The target, a bacterial hemerythrin-like domain-containing protein: MPVERLLEELNRVVDISRQEPPPSSFLSLLETHEWLDEHFLLHQEALLAQDLLLALQILEKVEEGQREHIRVEEEILLPVYARAGQIPGGNPEFYINEHRKMLTILDGFKETLPRLIEKSPGERRREIIELFDQGYWFKRLLEHHDNREENILYPVLDGVTSEEEREELLEKCFPE

The starting design, a 79-residue minibinder: SKTAELIARLEAGEDVSTEDVALAFDELVAMADADEAVALARKVGRLVDKKYKNGPDPNKYKLAKMHVASVFFQHGYPQ

Folding the sequences together gives this model.
């Protein structure tokens, strides 16, 4: 089964869990997840084309966006989330542990790509295949993590914030 | 344990709450023995499939499956 089809099946599970959120909802952060997912796919398309400089440029944008999204969640949102007390399946260390794994994998991709530029075409192809294998696990981890946020973190944050506070917090989550 | 209680209730054909499912899987995620945790997650996953997969509450089933996946990701990734 192609990796794309497996991921499409997991994404259908996420789509079914969507509900009409209140106005100004933390579920709007799913837009950031969609942006990051699309740009990781563009990174992989550049890898497939062996445009390694473009692949690295896109990966750096993905890594930067992912780190900022994680920083916002850990520094701004998790403290507010703590107001809810203990939430089964939503213990804060689950999010933190998943974030650390995600960043470690991204760091590994960033270390590998510059070395790939120096390799022969045959060696590049084999290492790109290995990168797609690792990318499969990264996307599975992302989907699992995003599901926890969609089904637990973001709805709980909606429940422990007033509309005014939520709007203020969400502006911090979407810096431009 | 919350996992043993959940299994017994599912085997008896009882309905279980999403909270009780989440608590059992929190237990399995925290378990030191990864092989045992995964084996128990598979067993609960089969019981959840049997009772809820084609039941009247598809969201309950999908949430339960998310918790099963948590055990695999937590124990299947090198640290």
């Amino acid at each position: 089964m192609p990796v794309e089809r497996l991921l499409e099946e997991l994404n259908r599970v996420v789509d079914i869990s969507r509900q009409e959120p209140p106005p100004s909802s933390f579920l709007s952060l799913l837009e950031t997840h969609e942006w990051l997912d699309e740009h990781f796919l563009l990174h992989q398309e550049a890898l497939l084309a062996q445009d390694l400089l473009l692949a690295l440029q896109i990966l750096e944008k993905v890594e930067e966006g992912q780190r900022e999204h994680i920083r916002v969640e850990e520094e701004i949102l998790l403290p507010v989330y703590a107001r809810a007390g203990q939430i089964p399946g939503g213990n804060p260390e689950f999010y933190i542990n998943e974030h650390r794994k995600m960043l470690t994998i991204l760091d590994g991709f960033k270390e590998t790509l510059p070395r790939l530029i120096e390799k022969s075409p045959g060696e590049r192809r084999r290492e790109i295949i290995e990168l797609f294998d690792q990318g499969y696990w990264f996307k599975r981890l992302l989907e699992h993590h995003d599901n926890r946020e969609e089904n637990i973190l973001y709805p709980v944050l909606d429940g422990v914030t007033s509309e005014e506070e939520r709007e203020e917090l969400l502006e911090k989550c979407f810096p431009e | 344990s919350k996992t043993a209680e959940l299994i017994a209730r599912l085997e008896a054909g009882e309905d279980v709450s999403t909270e009780d499912v989440a608590l059992a899987f929190d237990e399995l995620v925290a378990m030191a023995d990864a092989d045992e945790a995964v084996a128990l997650a598979r067993k609960v996953g089969r019981l959840v499939d049997k009772k809820y997969k084609n039941g009247p509450d598809p969201n309950k089933y999908k949430l339960a499956k998310m918790h099963v996946a948590s055990v695999f990701f937590q124990h299947g990734y090198p640290q």

The site combined a target loop, carrying P88 and G89, with neighboring helices. The binder's second helix lay against that loop and target F94, while its fourth helix met target K101 and the stretch from R140 to R148. All structures and binding outcomes here were computed from models, not measured. Every swap was made in the binder, starting from the running best.

The first variant swapped S to A at position 70 and F to H at position 73. S70 had hydrogen-bonded to target H144 and R148, while F73 rested against target R140, L141 and H144, with a backbone hydrogen bond to K101. After these swaps, the binder was predicted to bind far more loosely. No reliable pose emerged, though losing both a hydroxyl and a greasy ring was a plausible cause.

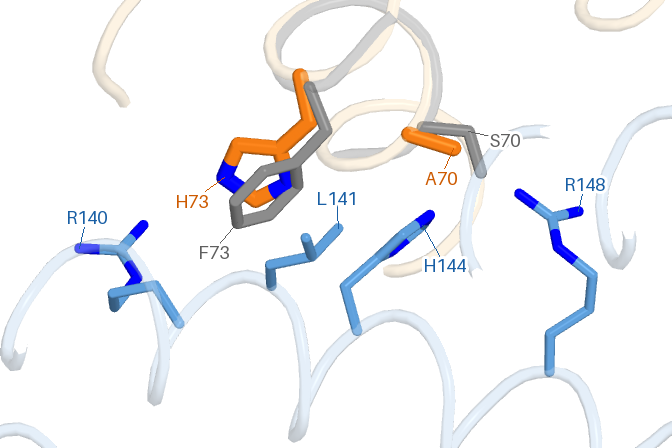
Binder A70 and H73 laid onto the earlier pose near target R140, L141, H144 and R148, with old side chains gray, new ones orange and target residues blue. Here and below, any dashes link polar atoms that lie close in one sampled model; a bond that most other predictions lack is treated as absent in the text.

Next came K to P at position 62, which had no lasting target contact, and S to D at position 70, the partner of target H144 and R148. Binding was predicted to go down sharply. The model could not place this variant with confidence. Proline may have disrupted the fourth helix, but the aspartate could also have contributed.

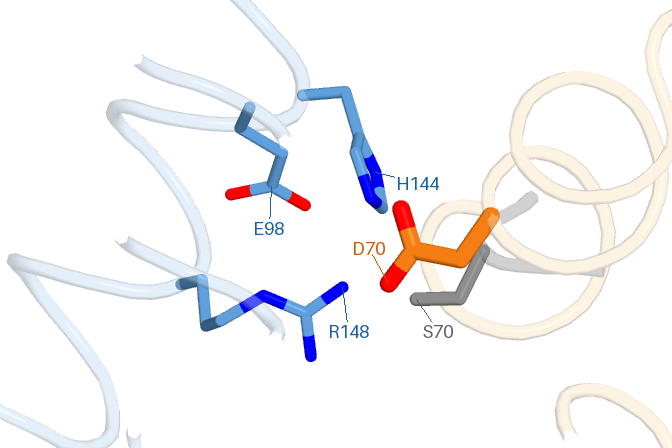
S to D at position 70, overlaid on the earlier pose beside target E98, H144 and R148.

A to F at position 22 and F to T at position 73 changed a contact with target P88 and the ring lying on R140, L141 and H144. Under these swaps, predicted binding was far worse. The pose was uncertain, leaving crowding at the loop and loss of the ring as possible explanations.

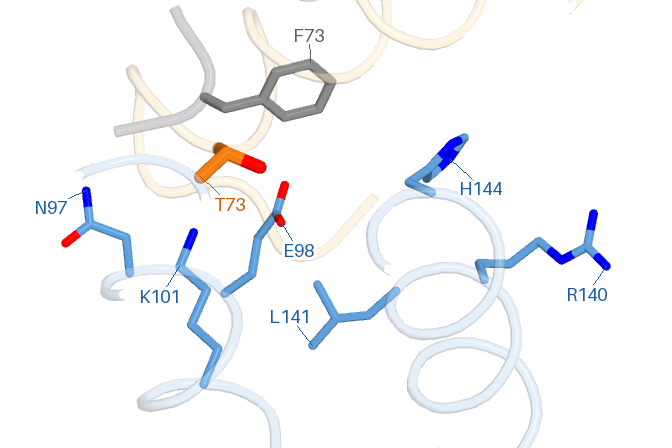
F to T at position 73, with target K101, R140, L141 and H144.

L to M at position 23 altered another neighbor of target P88. Relative to the running best, it was expected to bind about the same, and L23 stayed. Methionine also leaned on P88, suggesting that either hydrophobic chain could do the job.

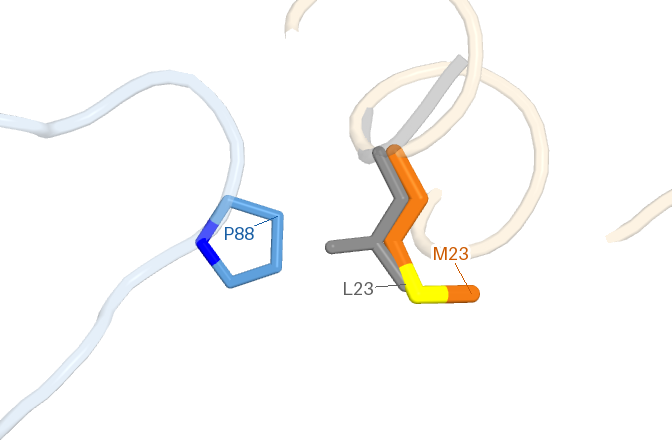
L to M at position 23, beside target P88.

E to V at position 19, which only grazed target P88, was paired with K to P at position 62, which lacked a steady partner. The modeled complex was far looser than with the running best. No dependable pose was found. Since neither old residue made much contact, suspicion fell on proline, which cannot donate a helical backbone hydrogen bond.

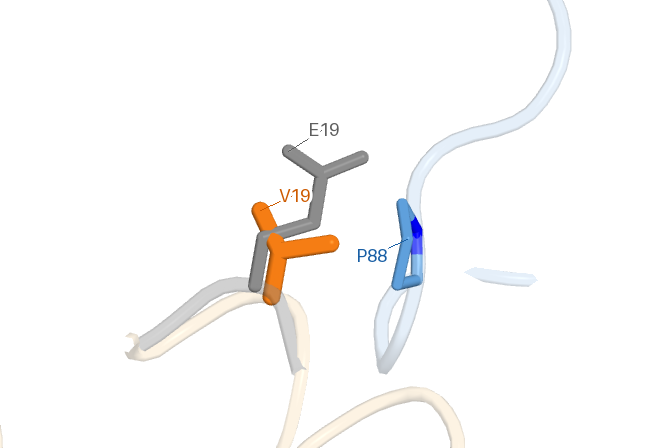
E to V at position 19, beside target P88.

Another variant combined F to I at position 73, on target R140, L141 and H144, with Y to E at position 77, a loop residue without regular contact. After these swaps, the binder was predicted to bind more loosely. Its placement was unclear, but isoleucine may have covered that patch less well than a flat ring.

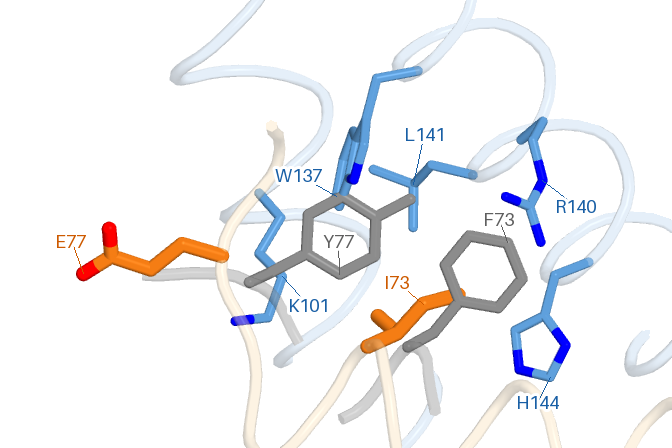
Binder swaps to I73 and E77, with target K101, W137, R140, L141 and H144.

N to E at position 59 changed a fourth-helix residue with no consistent target contact. Binding was predicted to go up, and this became the running best. E59 found no steady partner either, although binder Q74 gained a hydrogen bond to target N97. The contacts did not explain how the swap brought that about.

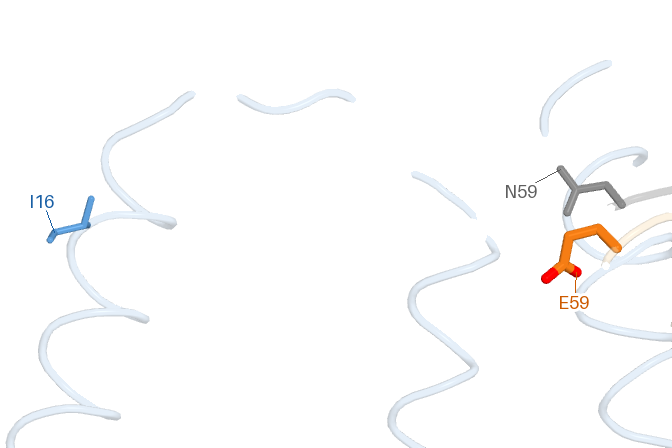
N to E at position 59, with target I16.

Then came V to I at position 29, S to N at position 70 and H to L at position 75. V29 touched target F94, S70 now hydrogen-bonded only to target R148, and H75 had no stable contact. Under these swaps, predicted binding was far better, and all were carried forward. I29 stayed on F94, while N70 hydrogen-bonded to H144 and R148 and also nestled against H144. L75 remained unengaged, and binder D26 stopped packing against target P88. The longer amide may have bridged its partners better than serine, though no swap was tested alone.

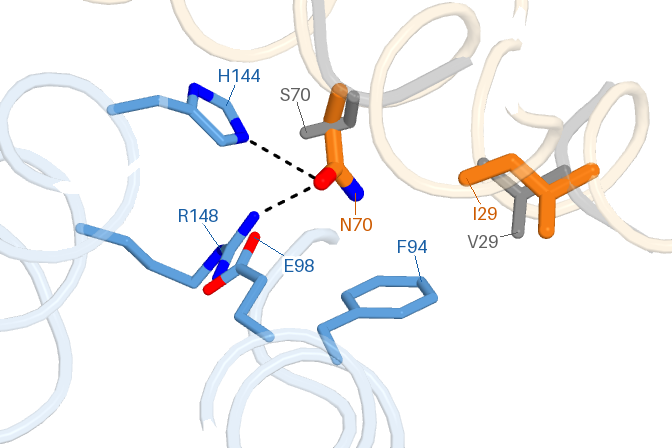
Binder swaps to N70 and I29, with target F94, E98, H144 and R148.

Q to F at position 74 replaced a residue that lay against target F94 and hydrogen-bonded to N97 and E98. Relative to the running best, this was expected to bind far worse. The ring touched F94 and N97 but made no hydrogen bonds, and binder D26 lost contact with F94. Hydrophobic bulk apparently could not replace an amide facing polar partners.

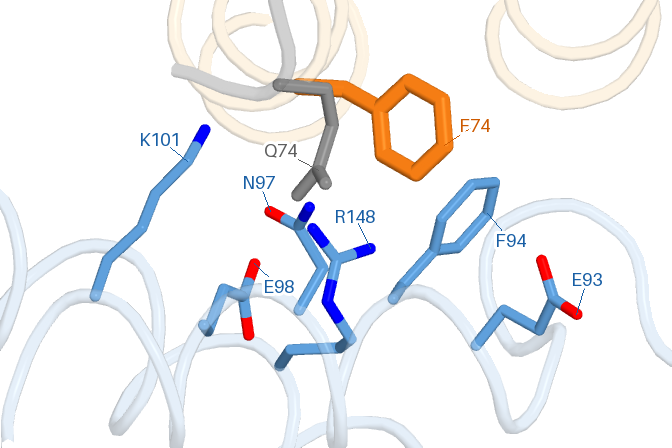
Q to F at position 74, among target F94, N97 and E98.

M to E at position 66 and N to V at position 70 altered the packing against target N147, R148 and I152 and the hydrogen bonds to H144 and R148. The complex was predicted to be much looser than with the running best. There was no trustworthy pose, but a charge near greasy I152 and a valine side chain unable to hydrogen-bond were both plausible costs.

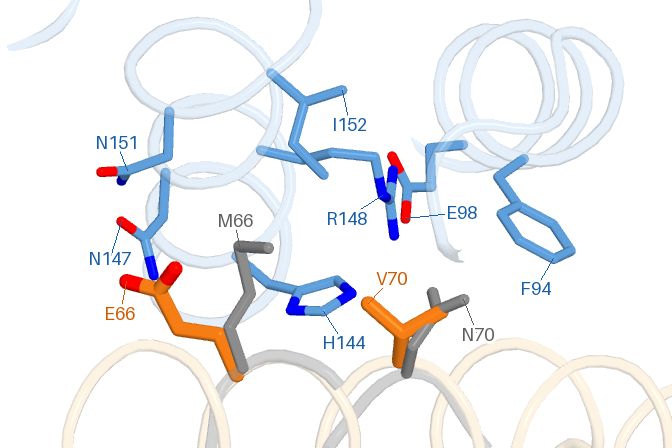
Binder swaps to E66 and V70, overlaid on the earlier pose near target H144, N147, R148 and I152.

The next variant swapped G to E at position 45, K to R at position 60 and N to D at position 70. Of these, only N70 had steadily engaged the target, at H144 and R148. Afterward, the binder was expected to bind far more loosely. E45 and R60 found no partners. D70 kept the H144 contacts and formed a salt bridge with R148, but sat close to target E98, and binder Q74 lost its bond to target N97. Repulsion between the acids may have outweighed the salt bridge.

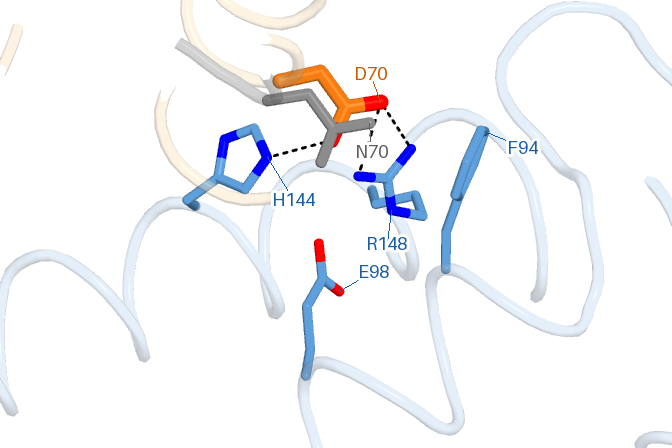
N to D at position 70, with target F94, E98, H144 and R148.

L to M at position 63 came with H to F at position 67. L63 had rested on target N151, while H67 merely brushed target P88, G89 and I152. Binding was expected to go up, and both swaps joined the running best. M63 kept the N151 contact, and F67 settled against G89 and I152. A nonpolar ring probably suited that surface, where glycine leaves room for a close approach, though methionine may have helped too.

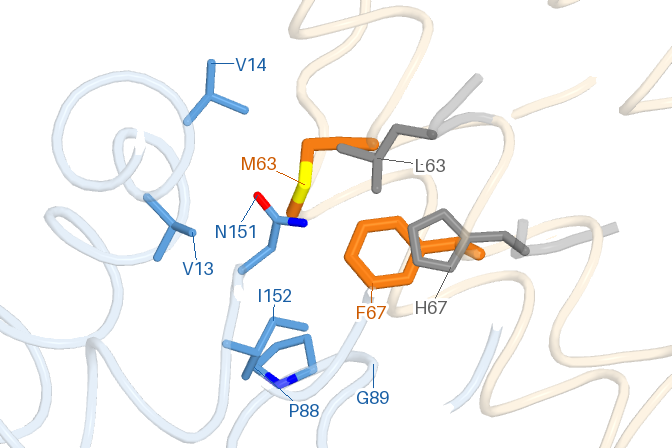
Binder swaps to M63 and F67, with target P88, G89, N151 and I152.

E to D at position 19 shortened a residue now resting on target P88, and F to W at position 67 enlarged the ring on target G89 and I152. Under these swaps, predicted binding was far worse. D19 scarcely reached P88, while W67 kept the same partners. Lost reach or an oversized ring could have been responsible.

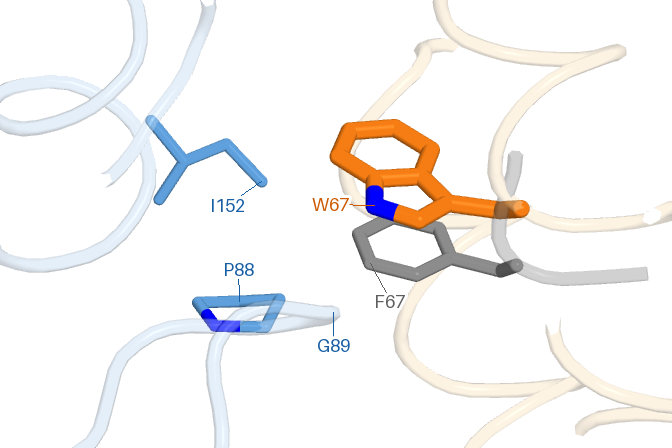
F to W at position 67, with target P88, G89 and I152.

E to R at position 59, which had no regular partner, accompanied K to R at position 62, which skimmed target N147 and N151. Relative to the running best, the variant was predicted to bind about the same and was not kept. R62 made no lasting contact. R59 hydrogen-bonded to target S17 and lay against target R18, while binder T18 met target V14 and binder D57 formed a salt bridge with R18. Repulsion between R59 and R18 may have offset these gains.

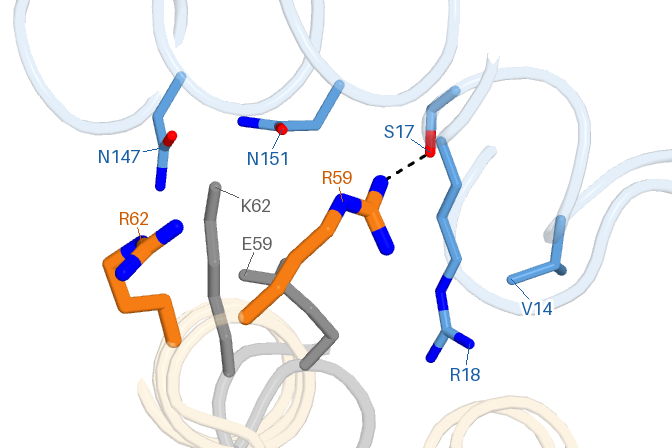
Binder swaps to R59 and R62, with target V14, S17, R18, N147 and N151.

L to F at position 23 came with F to K at position 73 and Q to E at position 74. L23 had touched target P88, F73 had covered target R140, L141 and H144, and Q74 had engaged target F94, N97 and E98. The complex was predicted to be far looser than with the running best. No convincing pose emerged, but lysine near R140 and glutamate near E98 could each have brought like charges together.

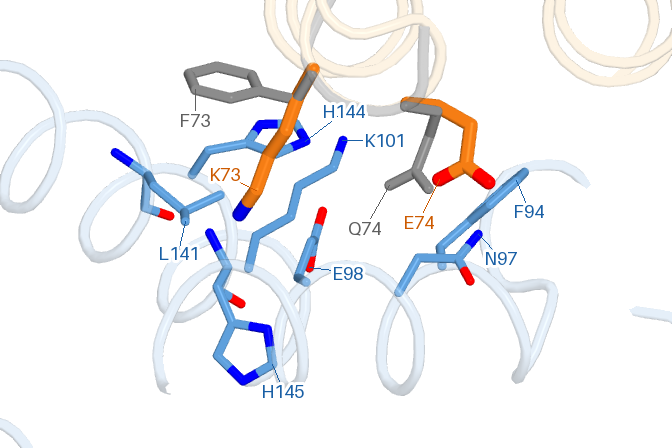
Binder swaps to K73 and E74, overlaid on the earlier pose near target F94, N97, E98, K101, L141 and H144.

Another variant swapped E to I at position 19, M to L at position 63 and N to D at position 70. Their old target partners were P88, N151, and the H144 and R148 pair, respectively. After these swaps, the binder was expected to bind far more loosely. I19 touched target L10 and N11 instead, L63 stayed on N151, and binder Q79 gained a hydrogen bond to target R140. D70 again paired with R148 close to target E98, which strengthened the case for repulsion without isolating it.

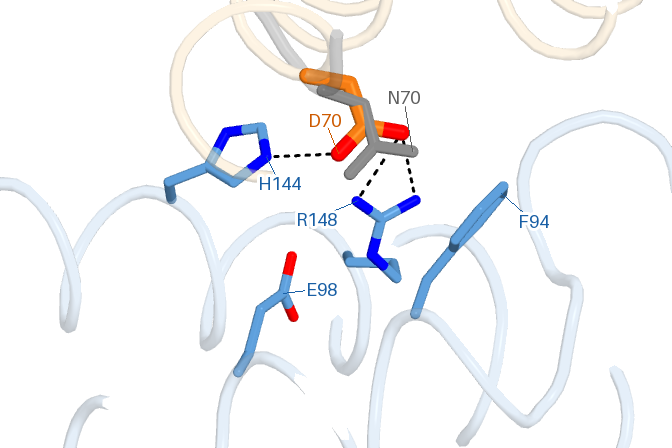
N to D at position 70, among target F94, E98, H144 and R148.

A to I at position 22, F to L at position 67 and F to I at position 73 replaced a neighbor of target P88, the ring on target G89 and I152, and the ring on target R140, L141 and H144. Binding was predicted to fall steeply. The pose was unresolved, though branched chains may have been poor substitutes for the flat rings, or crowded the loop.

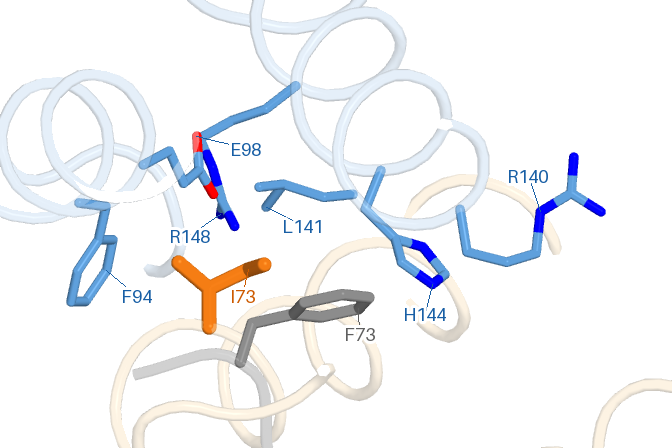
F to I at position 73, with target R140, L141 and H144.

The overall best design carried I29, E59, M63, F67, N70 and L75, and was predicted to bind far better than the start, with a confidently modeled interface: SKTAELIARLEAGEDVSTEDVALAFDELIAMADADEAVALARKVGRLVDKKYKNGPDPEKYKMAKMFVANVFFQLGYPQ

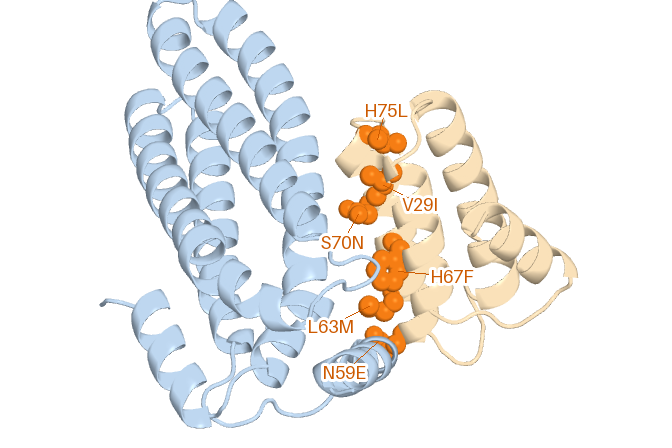
The whole final complex, with the target pale blue, the binder pale orange and the side chains that differ from the start as orange spheres.

The predictions favored an interface centered on the binder's fourth helix. They preferred neutral amides at its polar positions, N70 for target H144 and R148 and Q74 for target N97 and E98. Around these they favored phenylalanine rings, F73 on target R140, L141 and H144 and F67 on target G89 and I152, with M63 and M66 covering the target's N147 to I152 stretch. On the second helix, E19, A22 and L23 surrounded target P88, with methionine tolerated at 23, while D26 bonded to the backbone of target G89 and I29 met target F94.

The clearest thing to avoid was phenylalanine at position 74. Variants with several swaps also argued, less directly, against acids at 66, 70 or 74, proline at 62, tryptophan or leucine at 67, and every replacement tried for F73.